# Reading a minibinder interface, mutation by mutation

The target is the antitoxin SocA-like Panacea domain-containing protein.

Target sequence: MKNSPTPRHRQEVALCILFDELEHPLRGRTYIQKLLFLFQQEVEAEFFYYVAGDYGPFSEKLYEVLEYCVEYDYVTEREMKNEDGIVRYEYEAGPAIEDVFGHGDHADLRAAARTVIEEYPAHDLQNLIEAVYSEYPKYARNSVY

Starting binder sequence: GRFAGLTPEERFEPLKAAIREAFAEAARQKAANPGLTLEEVSDLVDKMVHDHVQQERAEREAQ

The two are predicted to dock like this:
Amino acid sequence: MKNSPTPRHRQEVALCILFDELEHPLRGRTYIQKLLFLFQQEVEAEFFYYVAGDYGPFSEKLYEVLEYCVEYDYVTEREMKNEDGIVRYEYEAGPAIEDVFGHGDHADLRAAARTVIEEYPAHDLQNLIEAVYSEYPKYARNSVY
Amino acid sequence: GRFAGLTPEERFEPLKAAIREAFAEAARQKAANPGLTLEEVSDLVDKMVHDHVQQERAEREAQ
């Protein structure tokens, strides 16, 4: 195919497919990191380069791509506060998200995303990190948890 | 402009530095308060990275 997507475009598609398949917001960038890592493993693709960070698999590039998606309204970021006044950020599919996909339906990516989402239906960061460590122990080696 | 000729890594470096500082600060706060939960540490990192991104965006728009 002469018009293959650029590496950056593939990263945007992967992240946005994940958000487009979700039926609830995700709270926090650390949760997004882990869920996308699991999605990447399910697809067996290397959208992002992951290292063993302080809290498991971590990609600094994902932060950049997420901020780009927020800036262009592919993903919506909302600021919230809990009862103690601590600021939190929630993320969900934004109003422009379809612009990322072009005319493709991305069926295989969407099926893989749904598989991962259905396996981790509750927003529970500790449970997610523990599951990642159990299945991918090499990514736990630098963990401070 | 100044960004002409910058490698992808050079354009990404300030964000990487901010992320690393955010994790370092969260670790200091966790050491000072071991009762912080994983979710609270995550919230601290997110706030610090968000503040950096907002500052960078504001500086870019002012140019």
């Amino acid at each position: 195919m002469k018009n293959s997507p650029t590496p950056r475009h593939r990263q945007e598609v992967a992240l946005c497919i994940l958000f487009d398949e979700l039926e609830h917001p995700l709270r926090g960038r650390t949760y997004i990191q882990k869920l996308l890592f699991l999605f990447q493993q399910e697809v067996e693709a290397e959208f992002f380069y992951y290292v063993a960070g302080d809290y498991g698999p971590f990609s600094e590039k994902l932060y950049e791509v997420l901020e780009y998606c927020v800036e262009y309204d592919y993903v919506t970021e909302r600021e919230m506060k809990n009862e103690d006044g601590i600021v939190r950020y929630e993320y969900e599919a934004g109003p422009a998200i379809e612009d990322v996909f072009g005319h493709g339906d991305h069926a295989d990516l969407r099926a893989a995303a749904r598989t991962v989402i259905e396996e981790y239906p509750a927003h529970d960061l500790q449970n997610l990190i523990e599951a990642v460590y159990s299945e991918y122990p090499k990514y736990a080696r630098n963990s401070v948890y | 402009g100044r960004f002409a000729g910058l490698t992808p890594e050079e354009r990404f470096e300030p964000l990487k530095a901010a992320i690393r500082e955010a994790f370092a600060e969260a670790a200091r706060q966790k050491a000072a308060n071991p009762g912080l939960t994983l979710e609270e540490v995550s919230d601290l990192v997110d706030k610090m990275v968000h503040d950096h991104v907002q500052q960078e965006r504001a500086e870019r728009e002012a140019q």

Nothing here was measured in an assay; all structures and effects on binding are a model's predictions.

## Around target Y55 and E60

Step 1. What is your best estimate: do the binder mutations F12→L and L38→F together strengthen, weaken or preserve binding?

Result: They weaken it, by this estimate, and the starting design remains the baseline. In binder helix 1, F12 lies against target E60, K61 and E64, whereas leucine reaches only E64. In helix 2, L38 nestles among target Y55, L125, Q126, I129 and Y145, and phenylalanine loses Q126. The salt bridge from binder D46 to target R29 also disappears. This step alone cannot divide the blame between the mutations.

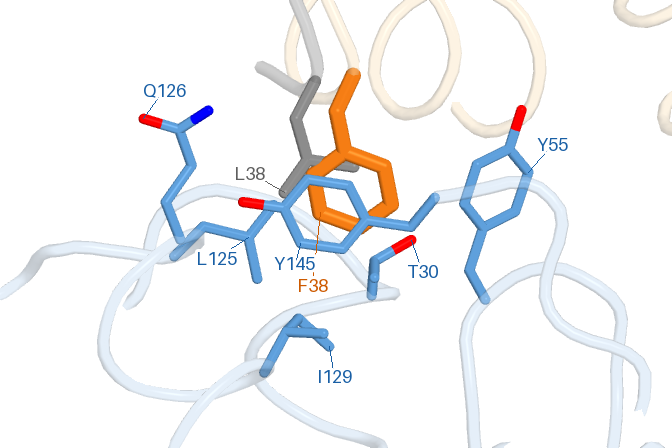
Binder L38→F beside target Y55, L125, Q126, I129 and Y145, with the old side chain gray, the new one orange and target residues blue. Each close-up shows one of several predicted models, with close polar atoms joined by dashes; the discussion ignores those that don't recur across predictions.

Step 2. Is the design a worse binder than the baseline after R20→Q and L38→E?

Result: Yes, it is predicted to bind far worse, and both mutations are dropped. Binder R20 forms a salt bridge with target E60, which neutral glutamine only grazes. Binder E38 touches target Y145 and makes a backbone hydrogen bond to it, but loses leucine's other partners. A charge is plausibly costly in that largely nonpolar patch, although the two mutations are not separated here.

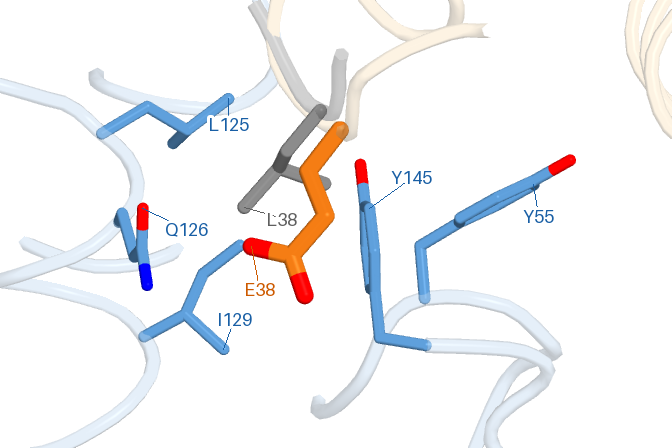
Binder L38→E with target Y55, L125, Q126, I129 and Y145.

Step 3. Can you tell whether binding gets worse or better with K30→E?

Result: Most likely neither, according to the model, so the baseline stands. K30, in binder helix 1, has no lasting contact with the target. Glutamate rests against target Y55 and hydrogen-bonds to both it and Y145, while binder L36 gains a backbone hydrogen bond to target Y145. These bonds may only repay the cost of taking polar groups out of water.

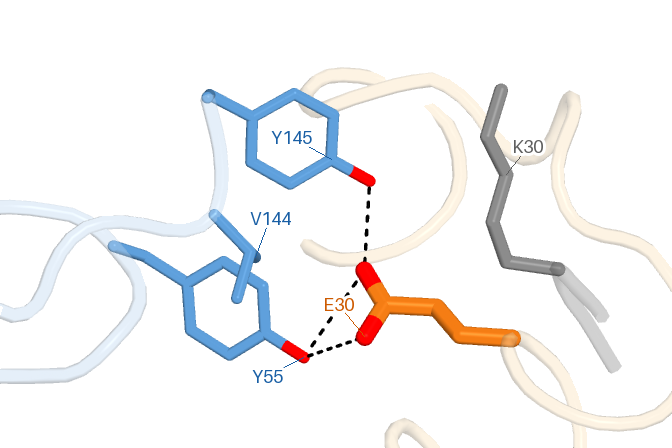
Binder K30→E with target Y55, V144 and Y145.

Step 4. Is binding gained or reduced with L38→F alone?

Result: Reduced, in the prediction, so L38 stays. As in step 1, phenylalanine loses contact with target Q126, and binder D46 loses its salt bridge to target R29. These losses therefore need no change at binder position 12. The patch seems to select for shape as well as hydrophobicity, with a branched leucine fitting better than a broad ring.

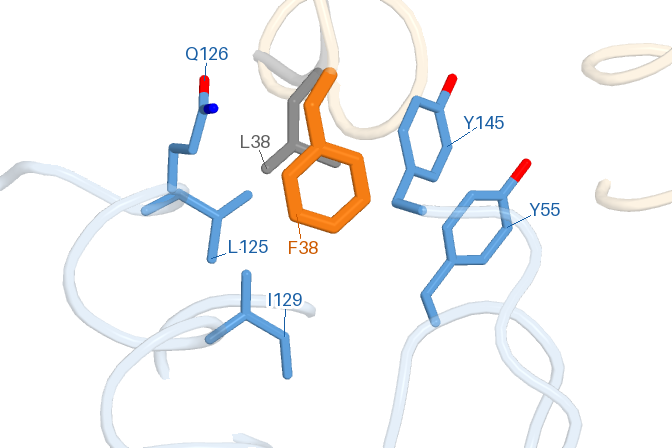
Binder L38→F among target Y55, L125, Q126, I129 and Y145.

## Along the binder's helices and N-terminal loop

Step 5. Would you estimate that L15→G strengthens, weakens or preserves binding?

Result: It weakens binding, by this estimate, and is discarded. L15 in binder helix 1 leans on target Y63 and E64, while glycine holds no steady contact. The binder shifts: its F12 leaves target K61 and E64, and its R20 loses the salt bridge to target E60, though its H50 gains a hydrogen bond to target Y89. Leucine probably helps seat the helix, which flexible glycine may also destabilize.

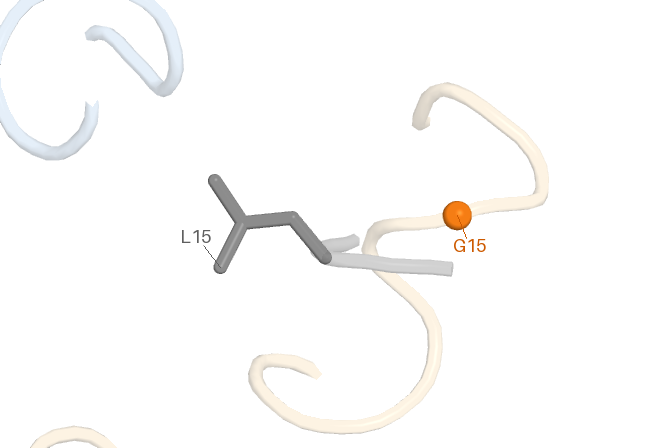
Binder L15→G, with the old binder laid onto the new pose and no target residue near enough to draw.

Step 6. Does V53→N leave a worse binder than the baseline?

Result: No, it is predicted to bind better, and it becomes the baseline. V53 in binder helix 2 touches target E67. Asparagine keeps that contact and adds a hydrogen bond to the same residue. Its amide can donate to a carboxylate, as valine's side chain cannot, which likely explains the gain.

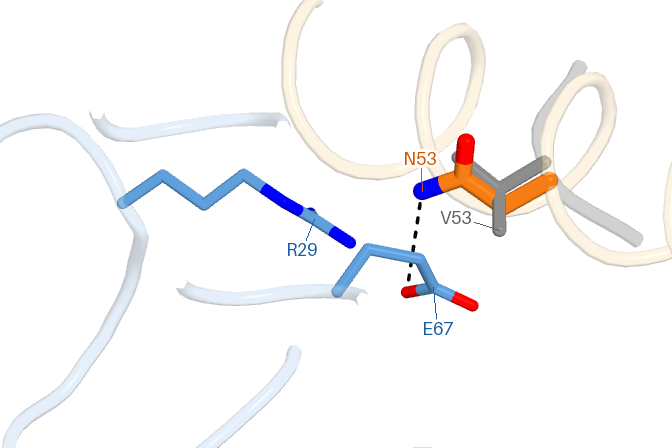
Binder V53→N with target R29 and E67.

Step 7. Does binding get worse or better with S42→D?

Result: Worse, most likely, on the model's reading, so the baseline is unchanged. S42 in binder helix 2 only brushes target T30 and L125. Aspartate sits more closely against both and hydrogen-bonds to T30. The added contacts do not explain the decline; a partly buried charge is one possible cost.

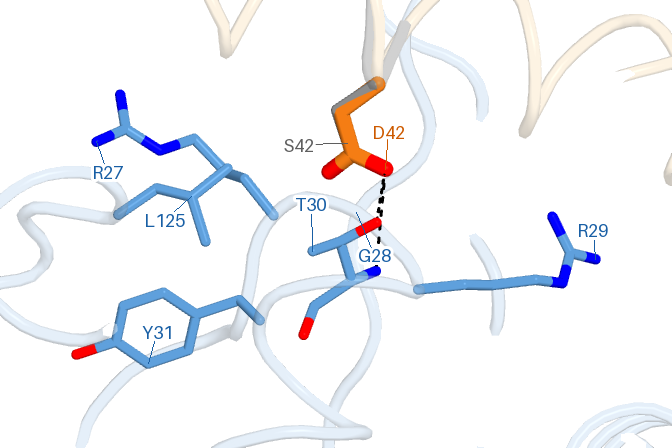
Binder S42→D with target R27, G28, R29, T30, Y31 and L125.

Step 8. Is binding gained or reduced when P14→L accompanies S42→D?

Result: Gained, as computed, and both mutations enter the baseline. Binder D42 meets target T30 and L125 just as in step 7, while neither proline nor leucine at binder position 14 has a steady target contact. Since S42→D alone was unfavorable, the comparison credits P14→L. Proline lacks the backbone NH used in helical hydrogen bonding, so leucine may help by steadying helix 1.

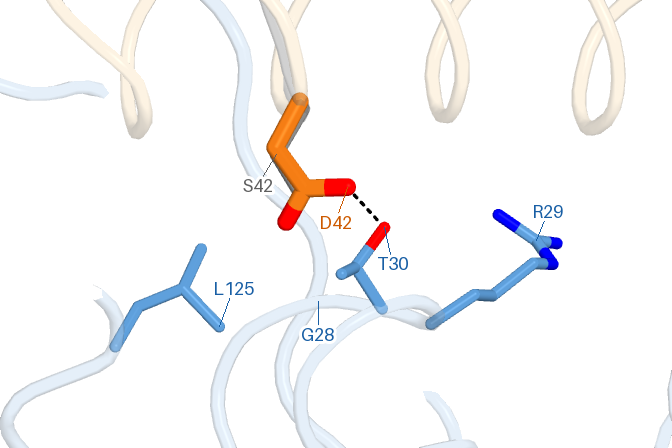
Binder S42→D with target G28, R29, T30 and L125.

Step 9. By your best estimate, does F12→H strengthen, weaken or preserve binding?

Result: It weakens binding greatly, by this estimate, and F12 is retained. Histidine touches target E64 and hydrogen-bonds to it, but gives up phenylalanine's contacts with target E60 and K61. The larger, nonpolar ring probably covers the carbon portions of these charged side chains better. Leucine in step 1 had a similarly narrow reach.

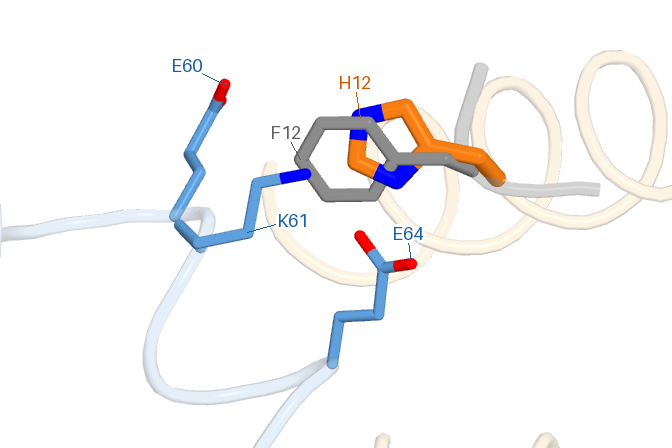
Binder F12→H with target E60, K61 and E64.

Step 10. Is the binder worse than the baseline after A4→V?

Result: No, it is expected to bind about the same, and the mutation is not kept. Position 4 lies in a binder loop, where neither residue engages the target steadily. A salt bridge between binder R57 and target E67 is lost elsewhere, with no evident penalty.

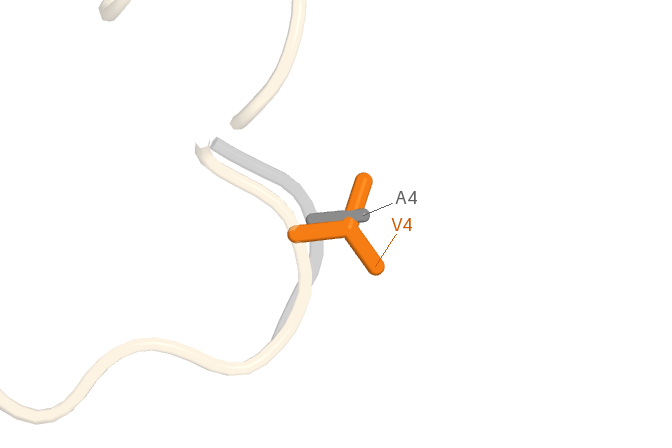
Binder A4→V, with no target residue close enough to be shown.

## Binder helix 2 and target R29 and R88

Step 11. Can you say whether binding gets worse or better with D46→Y?

Result: Much worse, the model predicts, so D46 stays. This binder aspartate lies against target G28 and R29, holding R29 through a salt bridge and hydrogen bonds involving the backbone. Tyrosine gives up those bonds, instead touching target R29, Y63 and Y89 and hydrogen-bonding to target E77. Other contacts rearrange too: binder E40 gains target I86, for example, while binder R20 loses its salt bridge to target E60. A bulky neutral ring appears to be a poor substitute for a compact charged anchor.

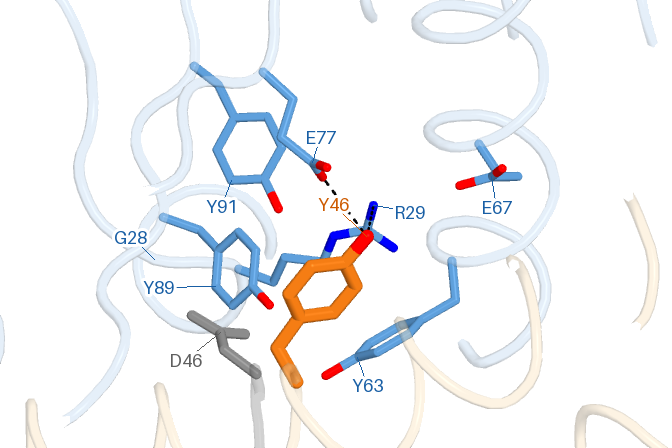
Binder D46→Y with target G28, R29, Y63, E77 and Y89.

Step 12. Is binding gained or reduced with E39→D and D43→A?

Result: Gained, in the model, and both are carried forward. Binder E39 only skims target R27 and L125, whereas the shorter aspartate hydrogen-bonds to target N82 and forms a salt bridge with target R88. Binder A43 still touches R88 but loses the salt bridge that D43 made. Binder D42 and D46 now pair with that arginine too, while binder K47 loses contact with target V87. The acidic groups seem better arranged around target R88, though neither mutation can be credited alone.

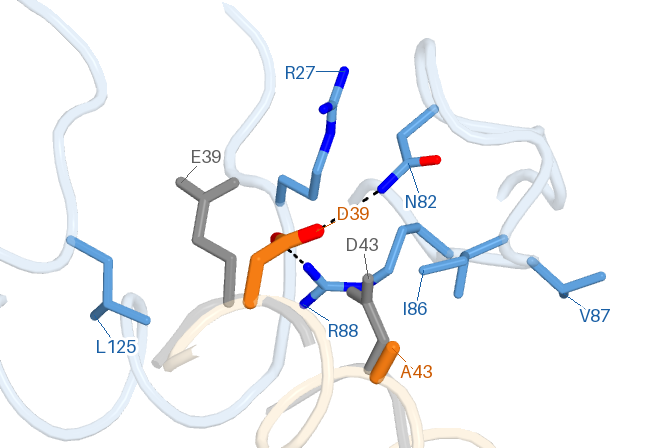
Binder E39→D and D43→A with target R27, N82, V87, R88 and L125.

## Around target Y63 and Y89

Step 13. What would you estimate for L15→Y: is binding strengthened, weakened or preserved?

Result: Preserved, by this estimate, and the baseline keeps leucine. Tyrosine rests on the same target residues, Y63 and E64. Taken with the glycine result, this suggests that binder position 15 needs a substantial side chain but accepts more than one shape.

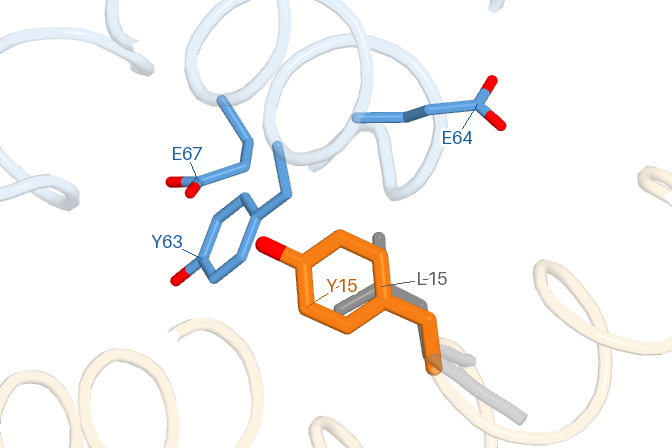
Binder L15→Y with target Y63, E64 and E67.

Step 14. Does the design bind worse than the baseline after I19→P and R57→Q?

Result: Yes, far worse in the prediction, and neither is adopted. In the baseline, binder I19 fits against target F58, E60 and Y63, and binder R57 touches target E71. The mutant cannot be placed reliably on the target, so its contacts are unknown. Proline may disrupt helix 1 where it meets the target, but a contribution from R57→Q cannot be excluded.

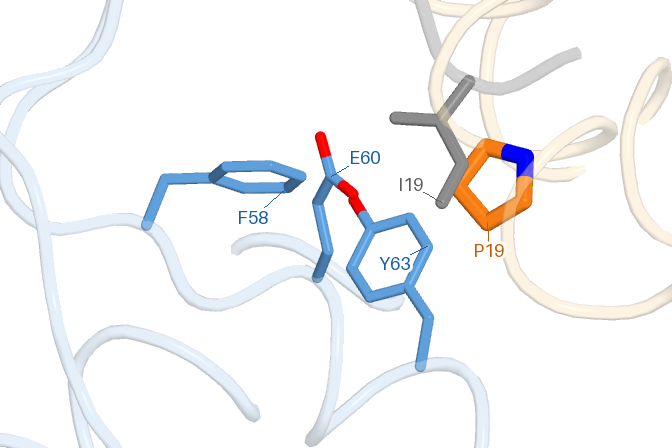
Binder I19→P with target F58, E60 and Y63.

Step 15. Does binding become worse or better with R20→Q and K47→T?

Result: Most likely neither, as modelled, and the baseline holds. Binder Q20 trades the salt bridge with target E60 for a glancing contact. Binder K47 lies against target Y89, whereas threonine scarcely reaches target V87 and Y89. Both original contacts look dispensable, unless the effects cancel. This points to L38→E as the likelier problem in step 2, although the baseline has since changed.

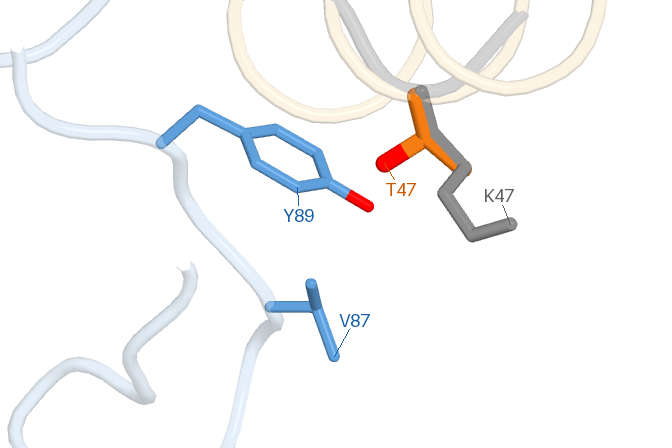
Binder K47→T with target V87 and Y89.

Step 16. Is binding gained or reduced with I19→Y and A43→S?

Result: Sharply reduced, by prediction, and both are rejected. Binder Y19 keeps target Y63 but loses F58 and E60, while binder S43 touches target R88 as alanine did. Binder V41, D42 and V49 also lose their close fit with target Y55, R88 and Y63, respectively. Tyrosine may be too bulky for the space isoleucine fills, though its effect is not isolated.

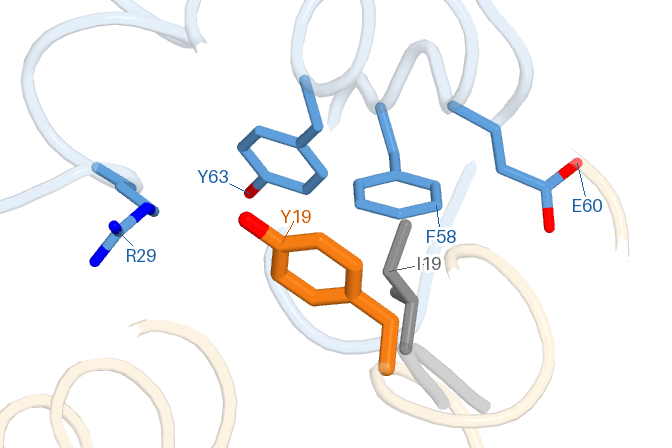
Binder I19→Y with target R29, F58, E60 and Y63.

## The whole interface

The best design is the baseline from step 12, carrying P14→L, E39→D, S42→D, D43→A and V53→N. It is predicted to bind far better than the starting design, with a confidently modelled interface.

Final binder sequence: GRFAGLTPEERFELLKAAIREAFAEAARQKAANPGLTLDEVDALVDKMVHDHNQQERAEREAQ

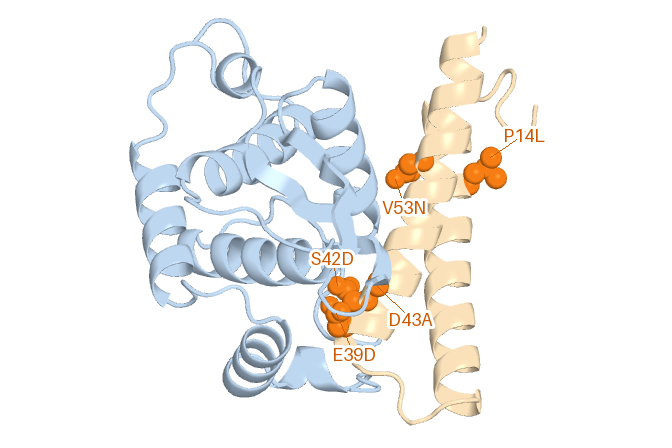
The final complex, with the target pale blue, the binder pale orange and side chains that differ from the start as orange spheres.

The predictions favor a nonpolar face on binder helix 1: phenylalanine at 12 across target E60, K61 and E64, leucine or tyrosine at 15 against target Y63 and E64, and probably isoleucine at 19 beside target F58. On helix 2, they favor leucine at 38 in the patch around target Y55, L125 and I129.

Among polar contacts, they favor binder D46 anchored on target R29 and a hydrogen-bonding asparagine at 53 facing target E67. Around target R88, they prefer binder D39 and A43 together, in a design that already carries D42. Away from the target, leucine is favored over proline at binder position 14.

The predictions argue against histidine at binder position 12, glycine at 15, phenylalanine at 38 and tyrosine at 46. With less certainty, because the mutations came in pairs, they also disfavor glutamate at 38 and proline or tyrosine at 19. An added hydrogen bond alone does not ensure better predicted binding, especially when it comes at the expense of an existing close fit.